User: My target is a bacterial phosphoesterase, possibly one domain of a larger protein, and I have a 92-residue minibinder for it.

Target: MKILVISDIHGNASALGAVLEVEQDADHIIFLGDALLSGPQANETMTLLDGLTLDIAIMGNHDEEVLDPAIFQEWPAEWVALNNWIIDQLEPGTADKLKQFSGNGQYELDGLRMYLHHGELERGKPAALPNAADNTFAELDPGNDTDLVLFGHTHVQFQRQVAGRTYINPGSIGQPRCGRLHACYGVFLDGVYEPRQITYDPAPWLDALDNITPLKDLPDFHKWLREGLLNGYGIGEREPWTQFAAEGYC

Starting binder: RRLRSIRGPDGERYDELEEELAEALEEAEEEGPSFSIVMRFIEAADEMLDIARDHGAEVPELRGLAWNAFDSDGSFSLEAAKEVKERLRALR

Predicted structure:
Amino acid sequence: MKILVISDIHGNASALGAVLEVEQDADHIIFLGDALLSGPQANETMTLLDGLTLDIAIMGNHDEEVLDPAIFQEWPAEWVALNNWIIDQLEPGTADKLKQFSGNGQYELDGLRMYLHHGELERGKPAALPNAADNTFAELDPGNDTDLVLFGHTHVQFQRQVAGRTYINPGSIGQPRCGRLHACYGVFLDGVYEPRQITYDPAPWLDALDNITPLKDLPDFHKWLREGLLNGYGIGEREPWTQFAAEGYC
Amino acid sequence: RRLRSIRGPDGERYDELEEELAEALEEAEEEGPSFSIVMRFIEAADEMLDIARDHGAEVPELRGLAWNAFDSDGSFSLEAAKEVKERLRALR
Repeated sequence: MKILVISDIHGNASALGAVLEVEQDADHIIFLGDALLSGPQANETMTLLDGLTLDIAIMGNHDEEVLDPAIFQEWPAEWVALNNWIIDQLEPGTADKLKQFSGNGQYELDGLRMYLHHGELERGKPAALPNAADNTFAELDPGNDTDLVLFGHTHVQFQRQVAGRTYINPGSIGQPRCGRLHACYGVFLDGVYEPRQITYDPAPWLDALDNITPLKDLPDFHKWLREGLLNGYGIGEREPWTQFAAEGYC
Repeated sequence: RRLRSIRGPDGERYDELEEELAEALEEAEEEGPSFSIVMRFIEAADEMLDIARDHGAEVPELRGLAWNAFDSDGSFSLEAAKEVKERLRALR
């Protein structure tokens, strides 16, 4: 029994497609959220997801933003322009498909009992990163009575043991943050977890980024997005990401 | 561990960076945030955290808090960013 665990695609169909090609024999798929924003291949990503049976799909914060764009209208203007443009390009019915995603909570899949959380915690509180305190991880699974927690959002592939529970982040399919241009994900093989990474061809993603109309007037932001993918530092080559890279995280 | 003082040239640099944070936040409040404002805030906060760590004043959860206030996934909270600034000032 093979369960594919993927998260944080962010509109990178090139990365998702590469993972799906090498993991074709998966019996089940768990998706932990953040499908489309703010990547240049949002429609292509949705087409790939439509071709799958997602046994469990969790709503991420960026999926909510597609459903309610008012959420990001006070963000930095360049991200607002990018997100508005991407949403305007989405195929009709995309929002209805995202509405089918489930909430955080307890799930069972083929005898494996787990708590799933997208990973976003309250603003102004620490994020669930490899160096976070134990009580940060405990905020991911309130009321959980299982030994296994899967989460995403922070885009670092790691595991943490807290109070007898195993917390697993499979990393990001589409926006790695620890210095490697990889698609990061995980698998359960007969109930045993294995983190995985693969390389892929970023050229189609780069071509799609170059075709985003508002970025033509925003060359510094365009360069930031392009370099972020290519260098594997999706939100900048800086701490804590450079420290995590030095420690061997993906 | 309660090493509170960042002395010498690093203390002067820390104070300069706090002013840079304050200017970025004031500009964001008056004009709205932009990519350049967010990058100025992030870079200043990042250097302040490095200085604080070098002086034994780092609080590990503060890096996670700073990330949640102004990460580059588009999410930015002026209120959270002001809290980060006050937390960084307290490490001085």

What is the site like?

Advisor: It is a set of loops and helices mixing aromatic side chains, such as the target's Trp79, Trp224 and Trp241, with charged ones, such as Arg123, Arg238 and Glu239. The binder meets it with its second and third helices and adjoining loops. All complexes here are modeled, so structures and binding outcomes are predictions, not measurements. Each variant is compared with the template, the best design so far.

User: The binder's Pro60, in helix 3, grazes the target's Asn131. Is Pro60→Asp a good or bad idea for binding?

Advisor: A good idea: predicted affinity rises, and Asp60 enters the template. It too only grazes Asn131, so the contacts here don't explain the gain.

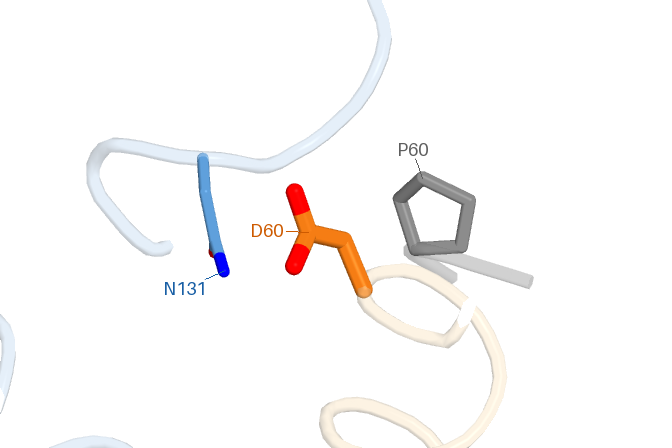
Pro60→Asp beside Asn131, with the old side chain gray, the new one orange and target residues blue. Here and below, any dashes link polar atoms that lie close in one sampled model; the discussion ignores those that don't recur across predictions.

User: Arg53, in binder helix 2, forms a salt bridge with the target's Glu239. Give me a call on Arg53→Asn: keep, cut or indifferent?

Advisor: Indifferent; computed binding is flat, so Arg53 stays. Asn53 makes no lasting contact, suggesting the bridge contributes little.

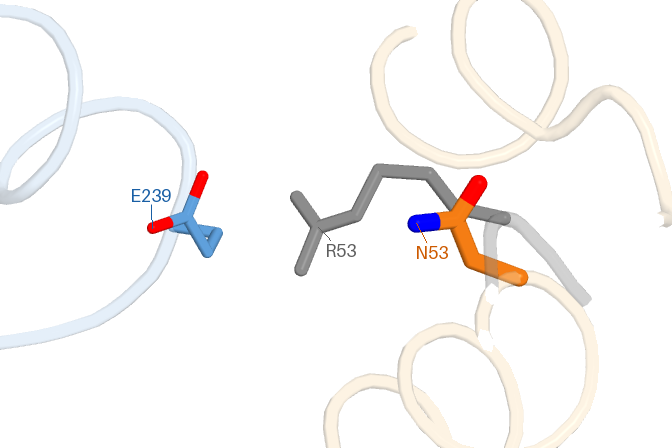
Arg53→Asn beside the target's Glu239.

User: Asn68, in binder helix 3, hydrogen-bonds with the target's Arg123 and Lys125. Does Asn68→Phe enhance binding?

Advisor: No, predicted binding is essentially unaltered, and Asn68 stays. The ring lies against the target's Ala127, Leu129, Thr154 and Trp241, but both hydrogen bonds go. New packing may just offset lost polar contacts.

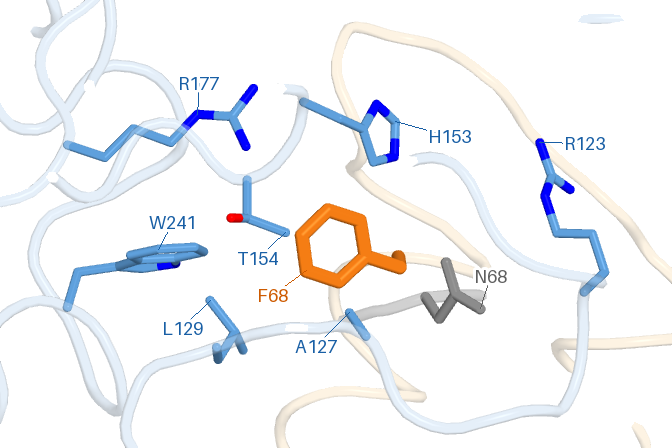
Asn68→Phe among the target's Arg123, Ala127, Leu129, Thr154 and Trp241.

User: The binder's loop residue Asp73 rests against the target's His62 and hydrogen-bonds to it. Determine whether binding rises after Asp73→Lys.

Advisor: No, it falls sharply in the prediction. The binder has no reliable placement, so new contacts can't be read. A long, positive side chain may be unwelcome here.

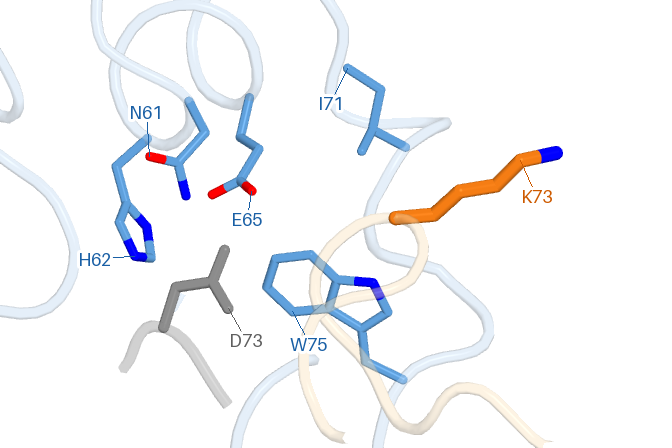
Asp73→Lys, overlaid on the earlier pose, near the target's Asn61, His62 and Glu65.

User: Ser34, in a binder loop, brushes the target's Pro76, Ala77 and Glu78. Will Ser34→Ala let the binder engage more strongly?

Advisor: No, less strongly, as modeled. Ala34 brushes the same residues, leaving the loss unexplained by its contacts. Perhaps the hydroxyl steadies the start of helix 2.

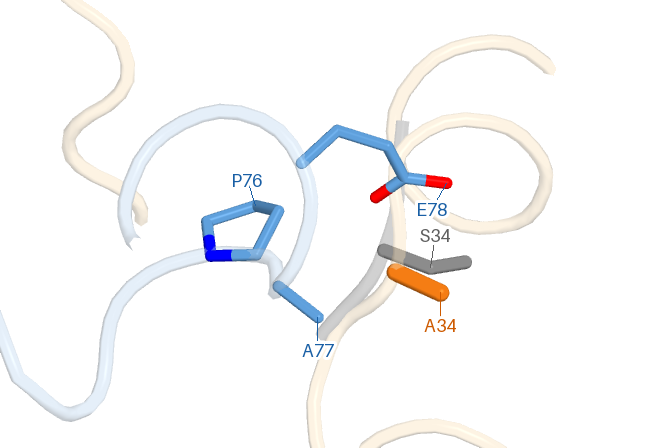
Ser34→Ala beside the target's Pro76, Ala77 and Glu78.

User: The binder's loop residue Pro33 sits against the target's Trp75 and Pro76, with a backbone hydrogen bond to Ala77. Ala69, in helix 3, bonds through its backbone to the target's Arg123. Pro33→Leu with Ala69→Met: good idea or bad?

Advisor: Bad; predicted binding drops steeply, and no dependable pose emerges. Losing proline's rigidity or adding bulk at 69 could be responsible, but the two can't be separated.

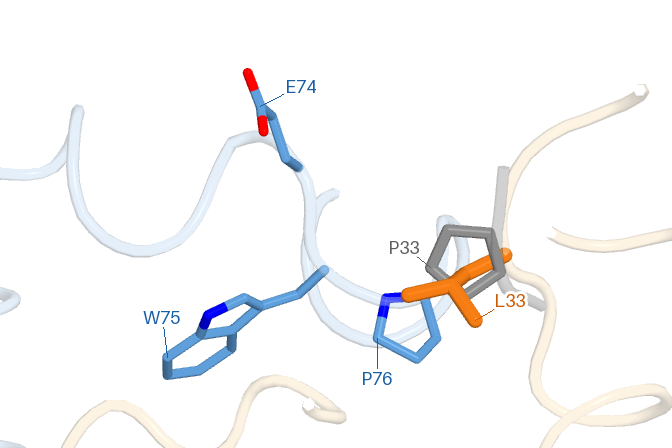
Pro33→Leu, overlaid on the earlier pose, near the target's Glu74, Trp75 and Pro76.

User: Ser34 still brushes the target's Pro76 to Glu78, and Asp73 bonds to its His62. What's your call on Ser34→Thr with Asp73→Met?

Advisor: Keep; computed binding improves, and both join the template. Thr34 retains a hydroxyl and the same light contacts. Met73 gives up the hydrogen bond but nestles among the target's His10, Ser38, His62 and Gln175. A flexible, uncharged chain plausibly fills this hollow well, though neither replacement is tested alone.

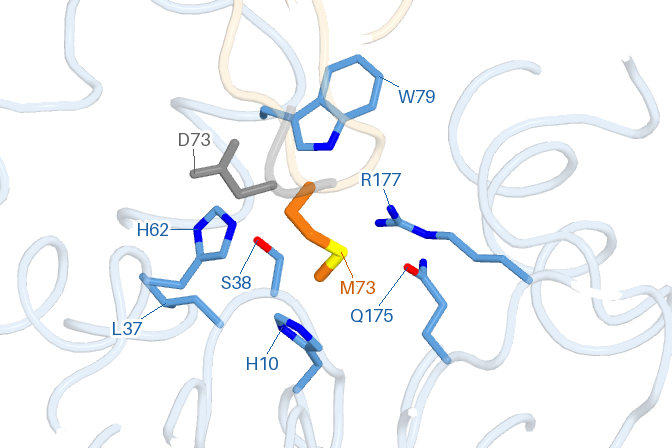
Asp73→Met among the target's His10, Ser38, His62 and Gln175.

User: Arg63, in binder helix 3, leans on the target's Glu239 and Pro240. Is binding enhanced by Arg63→Trp?

Advisor: Yes, it is predicted to be, so Trp63 is carried forward. It keeps both contacts and reaches Gln243. The binder's Asp46 also gains a hydrogen bond to the backbone of Glu239, while Arg53 loses its salt bridge. The broad ring probably covers this helical surface better.

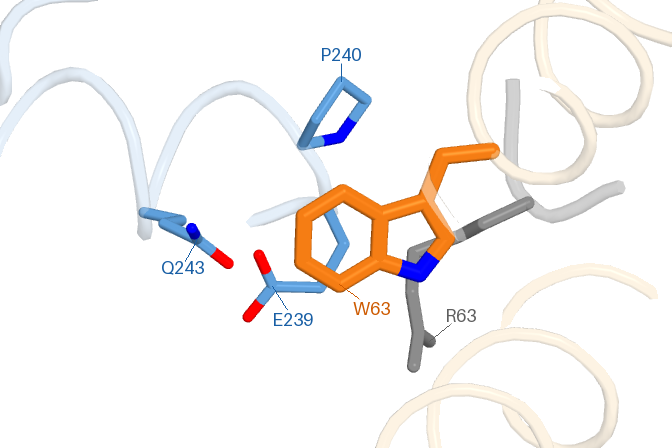
Arg63→Trp against the target's Glu239, Pro240 and Gln243.

User: In this template, Asp60 touches and hydrogen-bonds to the target's Asn131. Does binding rise after Asp60→Ala?

Advisor: No, modeled binding falls a long way. Ala60 still touches Asn131 but its side chain cannot hydrogen-bond. Since aspartate also outdoes proline, the carboxylate probably matters, though its earlier gain came without this bond.

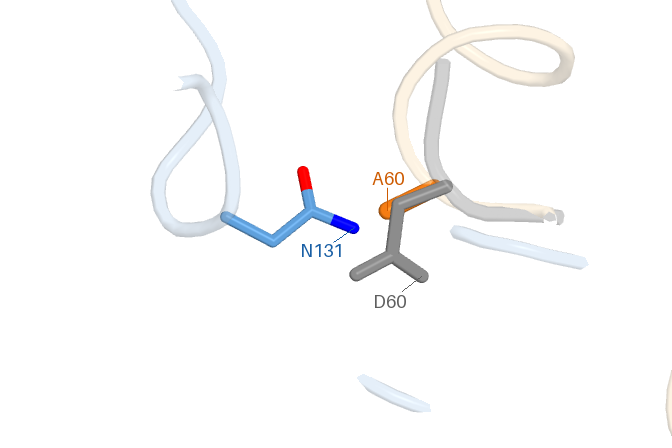
Asp60→Ala beside the target's Asn131.

User: Pro33 contacts the target's Pro76 and Ala77, and Asp46, in helix 2, bonds to the backbone of Glu239. Will Pro33→Gln with Asp46→Ala strengthen engagement?

Advisor: No, far weaker engagement is expected. Neither new residue holds a contact, the binder shifts, and its Phe35 leaves the target's Trp79 and Asp220. Both variants that replace Pro33 fare poorly, but each carries a second replacement that could be to blame.

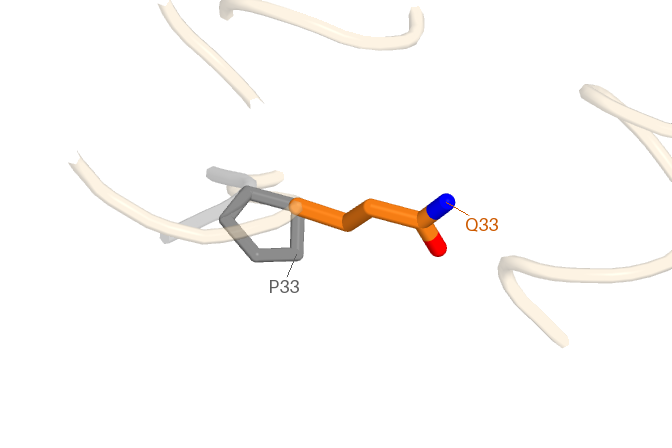
Pro33→Gln, with the old binder overlaid on the new pose and no target residue near enough to draw.

User: Asp71, in a binder loop, lightly touches the target's His62, Ile235 and Arg238. Is Asp71→Tyr a good idea?

Advisor: A bad one; predicted binding drops. Tyr71 presses on Ile235, but the binder's Val38, Ile42 and Asp46 all lose interactions. The ring may nudge helix 2 out of place.

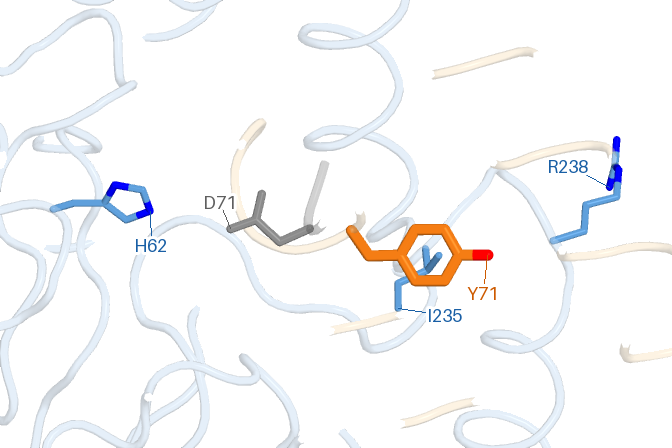
Asp71→Tyr near the target's His62, Ile235 and Arg238.

User: Asn68 bonds with the target's Arg123 and Lys125, while Met73 contacts its His10, His62, Gln175 and Ile235. Asn68→Asp with Met73→His: keep, cut or indifferent?

Advisor: Cut; computed binding worsens. Asp68 gains a salt bridge to Arg123 and bonds to the backbone of Gly124 instead of Lys125. His73 hydrogen-bonds to His10 but no longer reaches Gln175 or Ile235. The new polar contacts apparently don't repay the losses, and either replacement could be responsible.

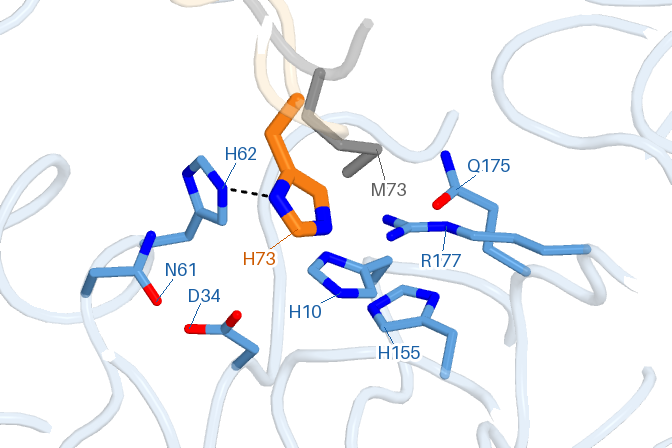
Met73→His near the target's His10, His62 and Gln175.

User: Leu65, in binder helix 3, rests on the target's Lys125. Does Leu65→Ile enhance binding?

Advisor: No, predicted binding is diminished. Ile65 spreads across Gly124, Lys125 and Pro126, yet neighboring binder residue Ala66 loses its backbone bond to the target's Arg238. Branching close to the backbone may suit this helix poorly.

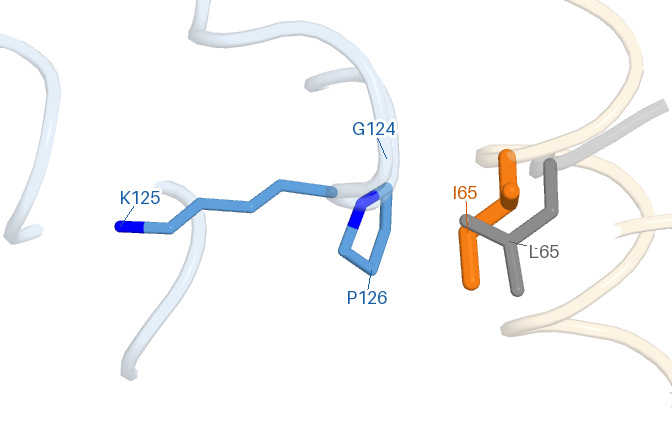
Leu65→Ile beside the target's Gly124, Lys125 and Pro126.

User: Phe35, in binder helix 2, sits among the target's Glu78, Trp79, Asp220, Phe221 and Trp224. Trp67, in helix 3, meets its Ala127, His153, Thr154 and Trp241. Determine whether binding rises after Phe35→Tyr with Trp67→Tyr.

Advisor: No, it falls markedly in the model. Tyr35 loses Trp79 and Asp220, while Tyr67 gains hydrogen bonds to Arg177 and the backbone of His153. The original rings probably fit better, though their separate contributions are unknown.

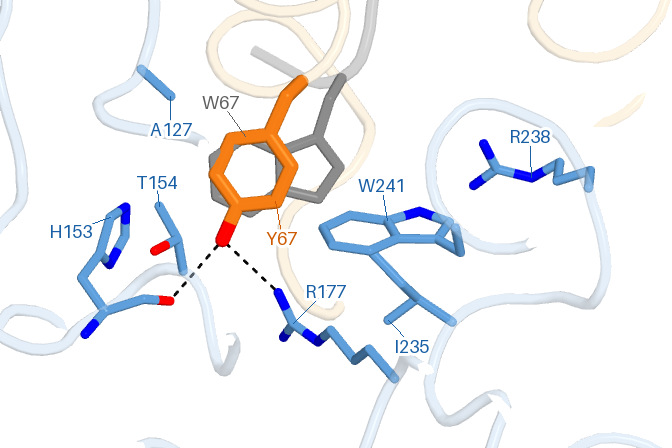
Trp67→Tyr among the target's Ala127, His153, Thr154, Arg177 and Trp241.

User: The binder's loop residue Ser72 tucks against the target's Trp224 and Ile235 and hydrogen-bonds to Arg238. Will Ser72→Asn make it engage more strongly?

Advisor: No, much less strongly, by prediction. Asn72 trades those contacts for a hydrogen bond to His153, and the binder's Phe35 and Val38 lose the target's Trp79. The larger amide likely doesn't fit serine's space.

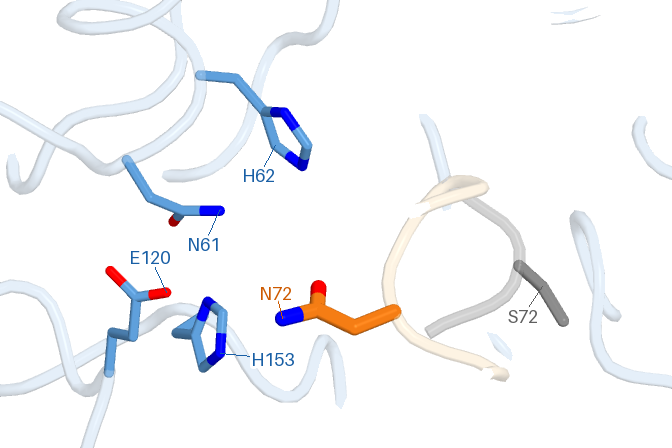
Ser72→Asn, with the old binder overlaid on the new pose, near the target's His62, Glu120 and His153.

User: Which design comes out best?

Advisor: The template carrying Ser34→Thr, Pro60→Asp, Arg63→Trp and Asp73→Met. It is predicted to bind far better than the start, with a confidently modeled interface.

Final binder: RRLRSIRGPDGERYDELEEELAEALEEAEEEGPTFSIVMRFIEAADEMLDIARDHGAEVDELWGLAWNAFDSMGSFSLEAAKEVKERLRALR

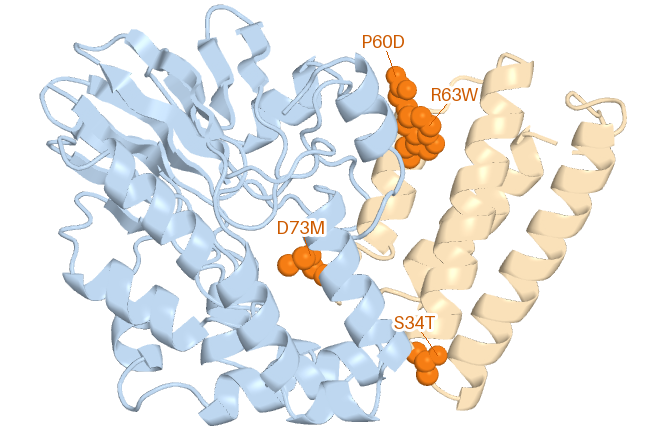
The final complex, with the target pale blue, the binder pale orange and changed side chains as orange spheres.

User: So what does this target want from a binder?

Advisor: The predictions favor a broad aromatic at binder position 63 over the target's Glu239 to Gln243, aspartate at 60 beside Asn131, a small serine at 72 against Trp224 and Ile235, and leucine at 65. They also favor a hydroxyl at 34 and flexible, uncharged methionine at 73, although threonine and methionine improve the design only as a tested pair.

Binder residues Phe35 and Trp67 carry extensive aromatic packing. They seem worth retaining, along with Pro33, Asp46 and Ala69, though that evidence comes from double replacements. Positions 53 and 68 look more tolerant.

The predictions argue against lysine at 73, extra bulk at 71 or 72, isoleucine at 65 and alanine at 34 or 60. Above all, they caution against adding a hydrogen bond or salt bridge at the expense of snug existing packing.